The starting design is an antibody Fv, made of a heavy chain (HC) and a light chain (LC), modelled on the transcriptional regulator NsrR from Pseudomonadota. Every verdict on binding here comes from a computed estimate of the interface, and the structures are computed too; nothing is measured, so real binding remains unknown.

Target, NsrR: MRLTLHTDYAFRILMHLTANNESLSTIDQIAKIYNISKNHLVKVVNTLVKAGFVEAIRGKGGGLRLAFKPKEINLGAVVRATEPDFALVECFLPTNSCIISPTCGLKHIFNKAISNFLKELDSYNLHDLSLNKEKIAGIAKI
Starting design: VH: QVQLVQSGAEVKKPGESVKVSCKASGYNLANYIQHWVRQAPGQGLEWMGWILAGADIEQYNEKFKGRVTITADKSTSTAYMELSSLRSEDTAVYYCARKDYNLAYWGQGTTVTVSS VL: DIQMTQSPSSLSASVGDRVTITCKASQNVYISLAWYQQKPGKAPKLLISSIKFLESGVPSRFSGSGSGTDFTLTISSLQPEDFATYFCQQMRGLIATFGQGTKVEIK

Folding the sequences together gives this model.
């Protein structure tokens, strides 16, 4: 299972804005720092703005800022906003051709697995990502 | 400590203008969005607009477009709201508030009375 | 523009009662929903941000819930100091819109 580049870029944007919460960041600045296409970033920013995680201040001197405190933005909510289609098997796809699909116990099991994956992510927020780096560095003393 | 201290009460006649000040302390005014919100007697809260002084960007509620001007003086750490062509319906308490994700810090309010 | 509608507009309750105030948005506000308390002659005070997160110093008897367009503020056991008017507020696109307010009075 692989999350999309859309989701990967969303987390990079959110972590950047978390670290730079006292100033506005532009798409140009983020694109340069992370070496990412501006066209891809615009699409991801639009997703994050529509979902309410990011505020866009338009005009000269404007930019991007988190809309909510890092501790209020859970990772599961971000993934749900950036991964609307979690198809693990053919049964989940719009082009489903599996003849046993209506009664397939495997589809049920995979739906439960996806739900548990998102539920695990729901226990973490953007603030935890900053603390996890610090905790990992402290643990390295072992 | 963040504090917002507003100018005193004002009595105005219809057609005049009023300029309310909001002196900020305990933070850099340039780095935070300052909102203006008013409350008519016995009524709810009505958003008027905001300014981000560091970027010189403002946005207004369309209801007040053309009558409201929001400014800031970074050297004195003071935001201003000016409302022109006053009407009796503009009688209200006017608040400034600093955005910290939400409107967490409020001034004490400035009562503006417009009477003929 | 997003409209915010609160109900009820006023209510009477006794100390110790469970109080529920609802707020409905005219369109999806995602998590951009806050609750404020205002006492007479005072500025509004932020109670709850992002639907359910209590601000520092806010008693745990206050809680928020809801999603999309429908939101609820609950006071689990009303105290004498909870007499106030309560406002919901959304701020999508940095445009703040408040509900009309709910006045909570002692019976």
């Amino acid at each position: 299972m692989r999350l999309t580049l859309h989701t990967d870029y969303a987390f990079r944007i959110l972590m950047h804005l978390t670290a730079n919460n006292e100033s506005l960041s532009t798409i140009d600045q983020i694109a340069k720092i992370y070496n990412i296409s501006k066209n891809h970033l615009v699409k991801v920013v639009n997703t994050l703005v529509k979902a309410g995680f990011v505020e866009a201040i338009r005009g000269k001197g404007g930019g991007l800022r988190l809309a909510f405190k890092p501790k209020e933005i859970n990772l599961g909510a971000v993934v749900r906003a950036t991964e609307p289609d979690f198809a693990l098997v053919e049964c989940f796809l719009p082009t489903n051709s599996c003849i046993i699909s209506p009664t397939c116990g495997l589809k049920h099991i995979f739906n439960k697995a996806i739900s548990n994956f998102l539920k695990e992510l729901d226990s973490y927020n953007l603030h935890d990502l900053s603390l996890n780096k610090e905790k990992i560095a402290g643990i390295a003393k072992i | 400590q963040v504090q917002l201290v507003q100018s005193g009460a004002e009595v105005k006649k219809p057609g005049e203008s009023v300029k309310v000040s909001c002196k900020a302390s305990g933070y850099n005014l340039a780095n935070y969005i300052q909102h203006w919100v008013r409350q008519a007697p016995g009524q709810g809260l009505e958003w008027m607009g905001w300014i981000l002084a560091g970027a010189d960007i403002e946005q207004y509620n369309e209801k007040f477009k053309g009558r409201v001007t929001i400014t800031a003086d970074k050297s004195t750490s003071t935001a201003y709201m000016e409302l022109s062509s006053l009407r009796s319906e503009d009688t209200a308490v006017y608040y400034c508030a600093r955005k910290d994700y939400n409107l967490a810090y409020w001034g004490q309010g400035t009562t503006v009375t417009v009477s003929s | 523009d997003i409209q915010m509608t609160q109900s009820p507009s006023s209510l009477s309750a006794s100390v110790g009662d469970r109080v529920t105030i609802t707020c409905k948005a005219s369109q999806n506000v995602y998590i951009s929903l806050a609750w404020y308390q205002q006492k007479p002659g005072k500025a509004p005070k932020l109670l709850i941000s992002s639907i359910k997160f209590l601000e520092s110093g806010v008693p745990s008897r206050f809680s928020g819930s809801g999603s999309g367009t429908d939101f609820t503020l609950t006071i689990s056991s009303l105290q004498p100091e909870d007499f106030a008017t309560y406002f919901c507020q959304q701020m999508r696109g940095l445009i703040a819109t408040f509900g009309q307010g709910t006045k909570v009075e002692i019976k």

Residues are numbered sequentially along each chain. In the starting model, both chains sit on a surface built from helix, strand and loop. HC Leu52 and Ile57, in CDR-H2, rest on the target's Ile57, while HC Lys99 in CDR-H3 forms a salt bridge with target Glu55. HC Tyr101 lies along target residues Leu66 to Lys69. On the other side, LC Ile31 meets target Phe53 and Phe68, and LC Ser49, Ser50 and Phe53 gather around target Glu72.

Q: Round one makes three substitutions, HC Y101F/LC Y30W/LC I31V. HC Tyr101 covers target Leu66, Ala67, Phe68 and Lys69; LC Tyr30 lies on Lys50 and Ala51; LC Ile31 touches Phe53 and Phe68. What follows?

A: The predicted effect is negative, and the starting design remains the best design so far. The model no longer places any of the three new side chains reliably, so their contacts can't be read. Valine is smaller than isoleucine and may fill less space beside the two phenylalanines, but the three changes come together and none can be singled out.

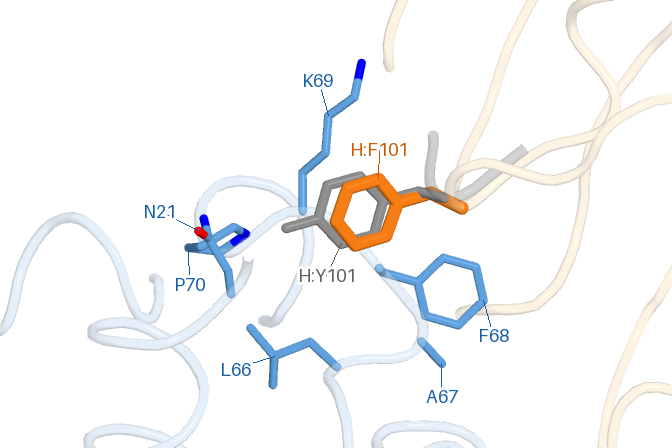
Close-up of HC Y101F, with the old side chain gray, the new one orange and target residues including Leu66, Ala67, Phe68 and Lys69 in blue. Only one of the repeated predictions is pictured each time, with dashes for its possible hydrogen bonds; only those that persist from model to model count as bonds in the text.

Q: Round two tries HC I33H alone. HC Ile33, in CDR-H1, only grazes target Ile57. Does histidine suit this spot?

A: Compared with the best design so far, the predicted effect is negative, and isoleucine stays. The contact at stake is small, and the model gives no dependable position for His33. A plausible reason is polarity: histidine is more polar than isoleucine and probably a poorer neighbor for target Ile57.

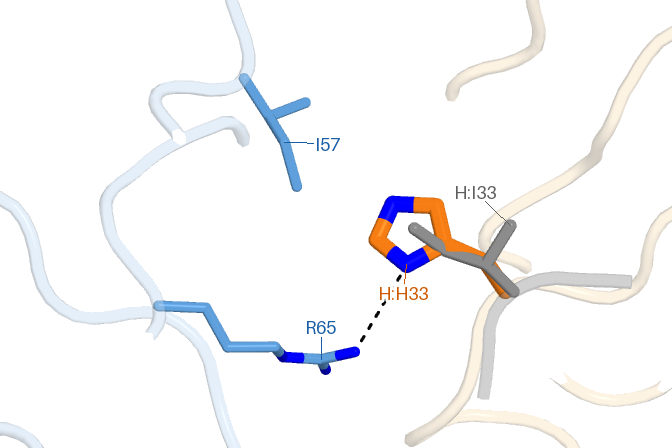
Close-up of HC I33H, with target Ile57 and Arg65.

Q: Round three applies LC S49R. LC Ser49 is a framework residue just before CDR-L2, and it hydrogen-bonds to target Glu72. What does a long, positively charged side chain do here?

A: It has a positive predicted effect, and LC Arg49 is carried forward. Arginine forms a salt bridge with target Glu72 and lies against it, though it also comes near the like-charged Lys69. Elsewhere, LC Glu55 loses its salt bridge with Lys69 and is no longer close to Glu72. The likely gain is the pairing of opposite charges at Glu72.

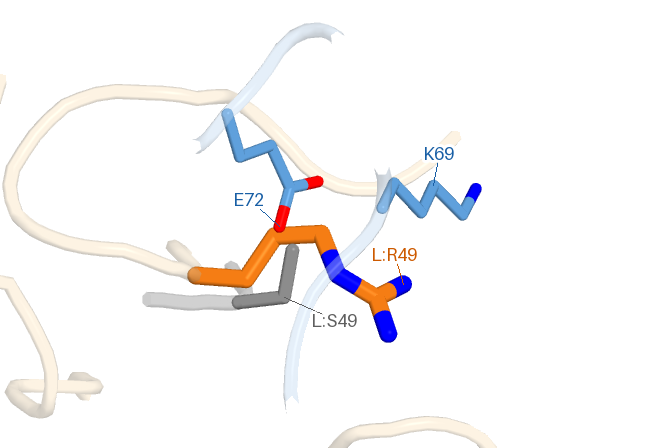
Close-up of LC S49R, with target Lys69 and Glu72.

Q: Round four pairs HC L52V/LC S32D. HC Leu52 covers target Ile57, and LC Ser32 in CDR-L1 sits against target Phe68. How does the pair fare?

A: Badly: the predicted effect is strongly negative, and neither substitution is kept. Neither new residue has a trustworthy placement in the model. Valine is shorter than leucine and may cover Ile57 less well, but aspartate arrives at the same time, so the blame can't be divided.

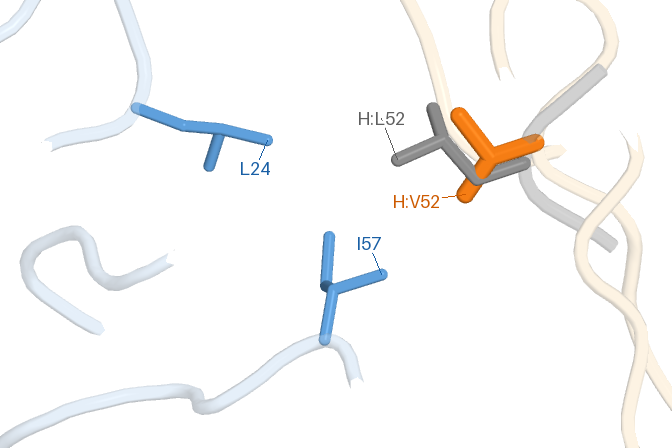
Close-up of HC L52V, with target Leu24 and Ile57.

Q: Round five is LC S50N. LC Ser50, in CDR-L2, both hydrogen-bonds to target Glu72 and packs against it. Can asparagine take its place?

A: The prediction says no, with a strongly negative effect, so serine remains in the best design so far. The model offers no reliable view of Asn50. Since asparagine can also hydrogen-bond, its larger size is the more likely problem, though the contacts can't confirm this.

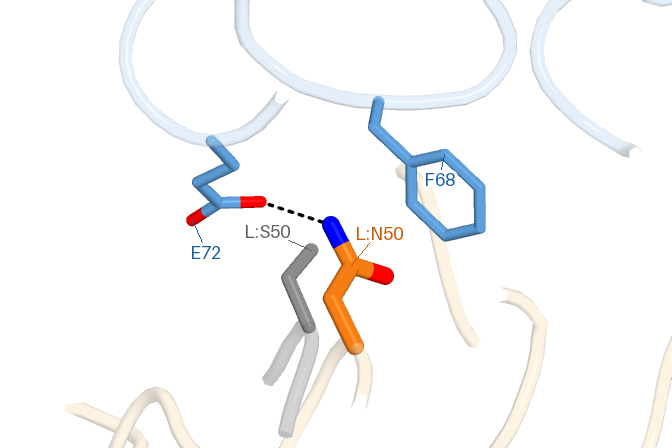
Close-up of LC S50N, with target Phe68 and Glu72.

Q: Round six substitutes HC N102R. HC Asn102 is in CDR-H3, next to Tyr101, and makes no steady contact with the target. What does arginine add?

A: The predicted effect is positive, and HC Arg102 joins LC Arg49 in the best design so far. The new side chain packs against target Phe68, where asparagine had no lasting contact. Arginine's greater length probably lets it reach that ring.

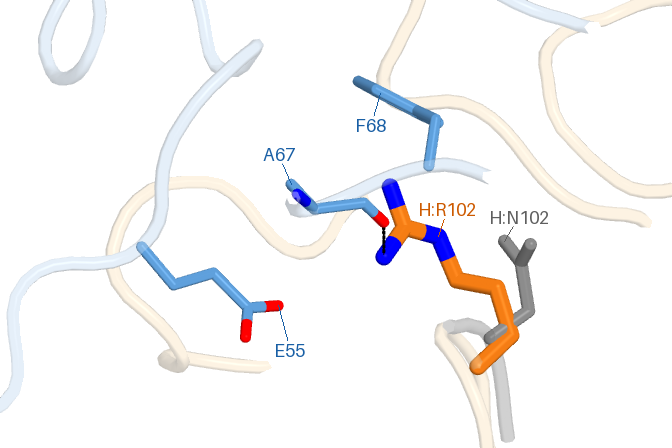
Close-up of HC N102R, with target Glu55, Ala67 and Phe68.

Q: Round seven takes the arginine now at the framework position and tests LC R49K. LC Arg49 has a salt bridge with target Glu72 and lies against both Glu72 and Lys69. Is lysine an equal replacement?

A: Not in this round: the predicted effect is strongly negative, and arginine stays. Lysine carries the same positive charge, so charge alone doesn't account for the drop. With Lys49 left without a settled position in the model, the contacts don't explain it either.

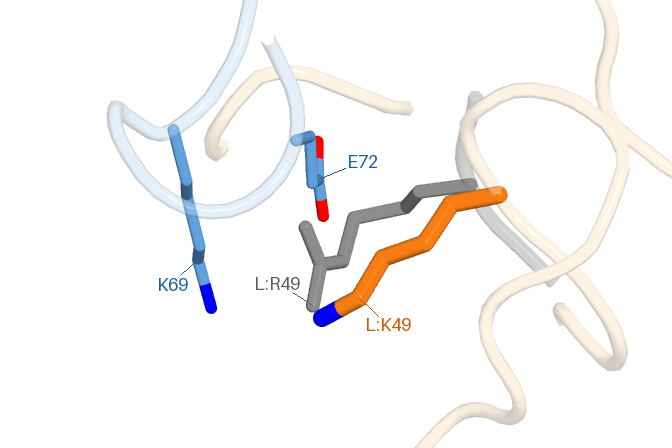
Close-up of LC R49K, with target Lys69 and Glu72.

Q: Round eight combines HC Q34H/HC I57S. HC Gln34, in CDR-H1, has no steady contact with the target, while HC Ile57 in CDR-H2 packs on target Ile57 and Gly59. What happens when both change?

A: The predicted effect is strongly positive, and both substitutions are carried forward. His34 still has no steady target contact. Ser57 gives up the packing and instead hydrogen-bonds through its side chain to the backbone of target Arg58. Serine's polarity may suit this exposed loop, but the two changes are never tested apart, so the gain belongs to the pair.

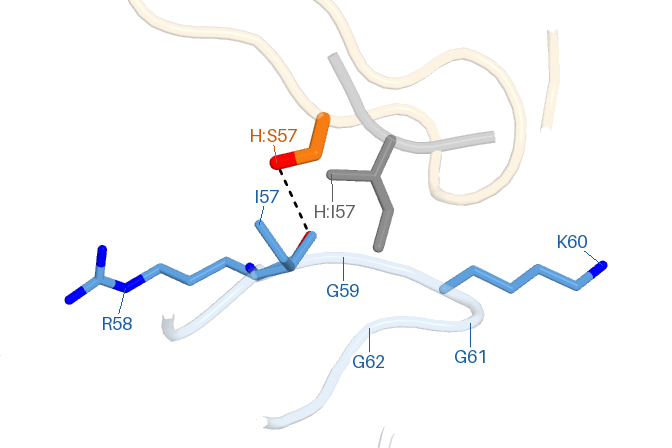
Close-up of HC I57S, with target residues Ile57 to Gly62.

Q: Round nine returns to CDR-H3 with HC R102V. HC Arg102 packs on target Phe68. Will a small hydrophobic side chain do the same job?

A: It doesn't: the predicted effect is strongly negative, and arginine is retained. Val102 has no steady contact with the target, and LC Arg49 also loses its packing on Lys69. Valine is hydrophobic but short, so it probably can't reach Phe68.

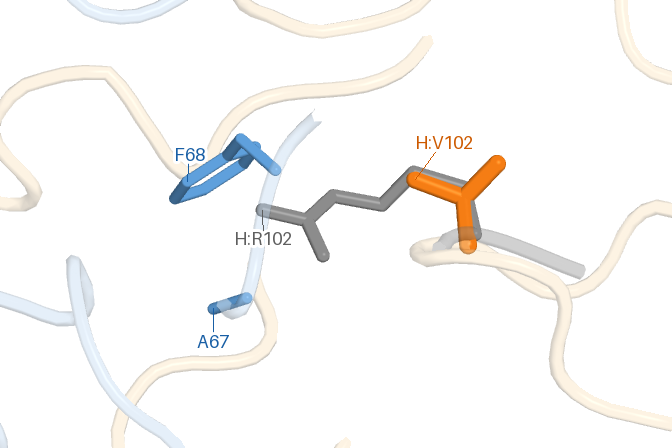
Close-up of HC R102V, with target Ala67 and Phe68.

Q: Round ten brings HC A55L/LC Y30E/LC R49Q. HC Ala55, in CDR-H2, brushes target residues Ile57 to Gly62; LC Tyr30 packs on Ala51 and Ala81; LC Arg49 pairs with Glu72. What is the combined result?

A: The predicted effect is strongly negative, and all three are dropped. Leu55 does pack on target Ile57, but Glu30 has no steady contact. Gln49 still packs on and hydrogen-bonds to Glu72, yet the salt bridge and the contact with Lys69 are gone, and LC Ser32 no longer packs on Phe68. Losing the positive charge opposite Glu72 is one likely cost, though the shares of the three can't be separated.

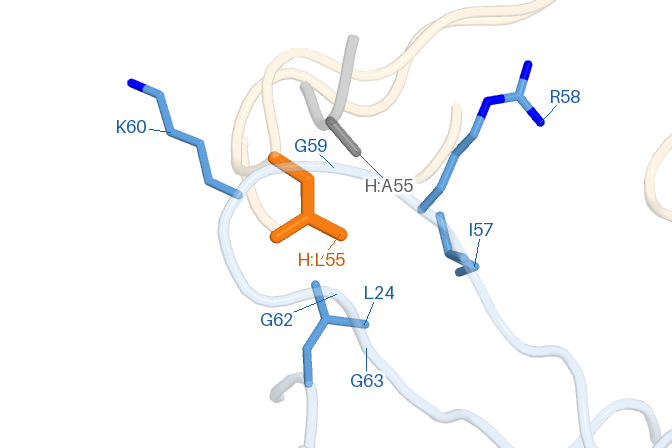
Close-up of HC A55L, with target Leu24, Ile57, Arg58, Gly59, Lys60, Gly62 and Gly63.

Q: Round eleven makes HC N31K/HC I33M/LC I31L. The two CDR-H1 residues only graze the target, Asn31 at Arg65 and Ile33 at Ile57 and Arg65, while LC Ile31 packs on Phe53, Phe68 and Ile73. Do these changes help?

A: Together they have a positive predicted effect, and all three enter the best design so far. HC Lys31 has no steady contact, and HC Met33 keeps the same light touches as before. LC Leu31 holds its earlier contacts and adds target Ala77. That extra hydrophobic contact may contribute, but the round doesn't isolate it.

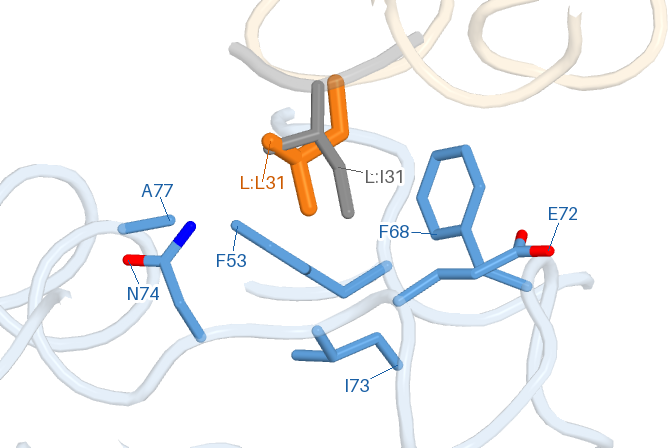
Close-up of LC I31L, with target Phe53, Phe68, Glu72, Ile73, Asn74 and Ala77.

Q: Round twelve tests LC S32G/LC R49K. LC Ser32 lightly touches target Ala51, Gly52 and Phe68, and LC Arg49 pairs with Glu72. What does the pair do?

A: The predicted effect is neutral, and the best design so far stays as it is. Gly32 keeps only a faint touch on Phe68. Lys49 retains the salt bridge with Glu72 and packs on both Glu72 and Lys69, probably because it keeps the positive charge. Lysine fares far worse alone in round seven, in an earlier background, and the contacts don't show why the two results differ.

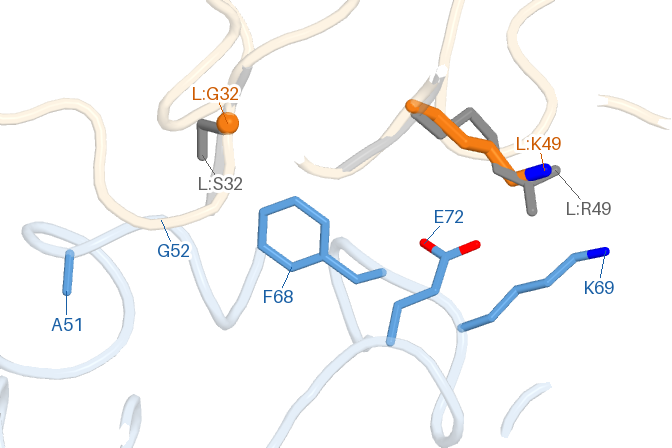
Close-up of LC S32G/LC R49K, with target Ala51, Gly52, Phe68, Lys69 and Glu72.

Q: Round thirteen puts an uncharged, hydrophobic residue at the same framework position, LC R49I. Can packing replace the salt bridge?

A: Not according to the model: the predicted effect is strongly negative, and arginine stays. Ile49 still packs on target Glu72 but has no salt bridge and no contact with Lys69. As a single change, it suggests that contact with Glu72 isn't enough without a positive charge to pair with it.

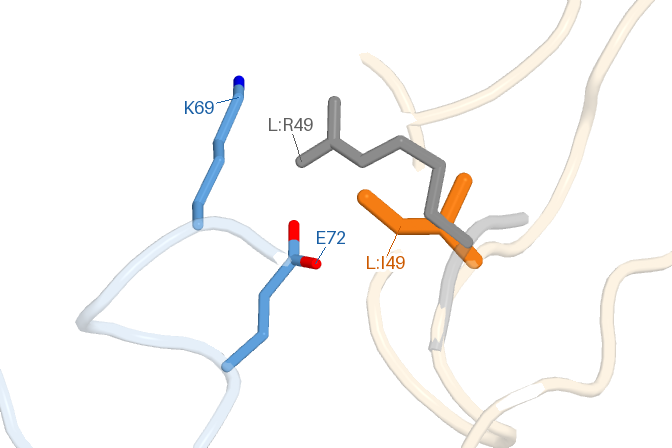
Close-up of LC R49I, with target Lys69 and Glu72.

Q: Round fourteen is LC F53S. LC Phe53, in CDR-L2, packs on target Glu72. How much does the aromatic ring matter?

A: Enough to notice: the predicted effect is negative, and phenylalanine is kept. Ser53 still packs on Glu72, so the listed contact hardly changes. The smaller side chain probably covers less of the target there.

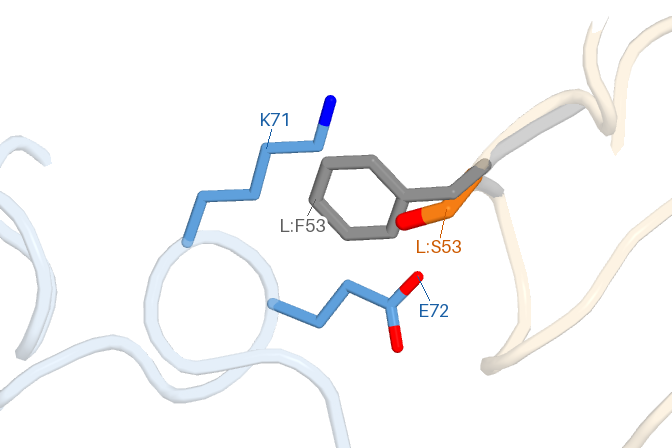
Close-up of LC F53S, with target Lys71 and Glu72.

Q: Round fifteen changes LC L31R. LC Leu31 packs on target Phe53, Phe68, Ile73 and Ala77. What does a charged residue do in this setting?

A: The predicted effect is negative, and leucine stays. Arg31 keeps Phe53 and Phe68 but loses Ile73 and Ala77. Nearby, LC Tyr30 gains Lys50 but gives up Ala81, and HC Arg102 loses its packing on Phe68. A charged side chain is probably a poorer match than leucine for this largely nonpolar patch.

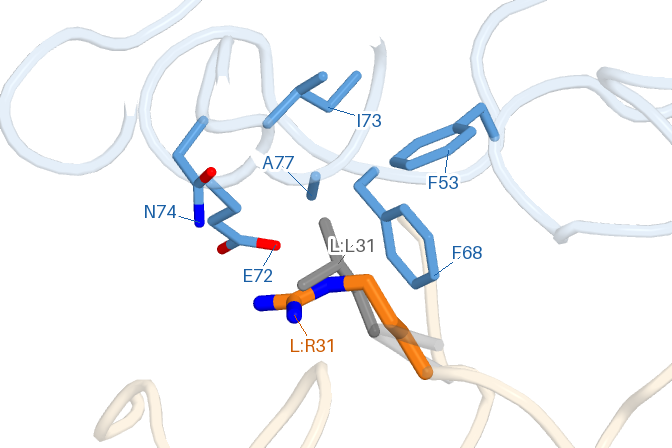
Close-up of LC L31R, with target Phe53, Phe68, Glu72, Ile73, Asn74 and Ala77.

Q: Which design ends as the overall best?

A: The one from round eleven. It carries HC N31K/I33M/Q34H/I57S/N102R and LC I31L/S49R, and against the starting design its predicted effect is strongly positive.

Final design: VH: QVQLVQSGAEVKKPGESVKVSCKASGYNLAKYMHHWVRQAPGQGLEWMGWILAGADSEQYNEKFKGRVTITADKSTSTAYMELSSLRSEDTAVYYCARKDYRLAYWGQGTTVTVSS VL: DIQMTQSPSSLSASVGDRVTITCKASQNVYLSLAWYQQKPGKAPKLLIRSIKFLESGVPSRFSGSGSGTDFTLTISSLQPEDFATYFCQQMRGLIATFGQGTKVEIK

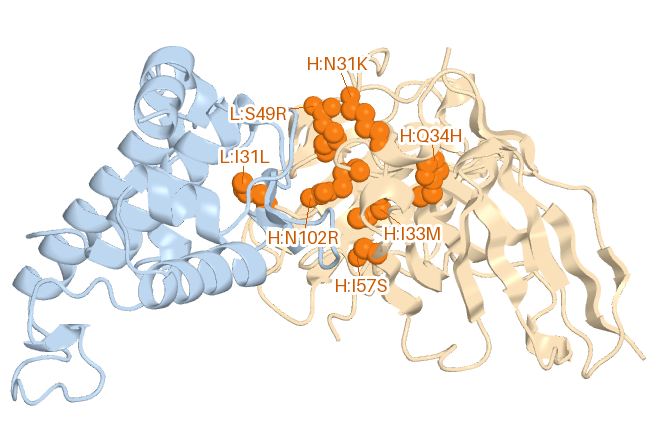
The whole final complex, with the target pale blue, the binder pale orange and the side chains that differ from the start shown as orange spheres.

Q: What does this target want from a binder?

A: The predictions favor a positive charge at LC 49, facing target Glu72. Arginine is the safest choice; lysine gives mixed results, and isoleucine does badly. At HC 102 they favor a side chain long enough to reach Phe68, as arginine does and valine does not. LC 31 calls for a hydrophobic residue against Phe53, Phe68, Ile73 and Ala77; leucine serves well, and arginine is best avoided.

Around Glu72, the predictions also favor keeping LC Ser50 small and LC Phe53 aromatic. At HC 33, histidine is unfavorable, while methionine is accepted as part of a group. HC Ser57 looks useful for its hydrogen bond to Arg58, though its gain is shared with HC His34. Keeping HC Leu52 on Ile57 and HC Tyr101 along Ala67 to Lys69 is sensible but less certain, since their replacements are tried only alongside others. HC Lys99, which pairs with Glu55, is never varied, so its importance is only inferred from the model.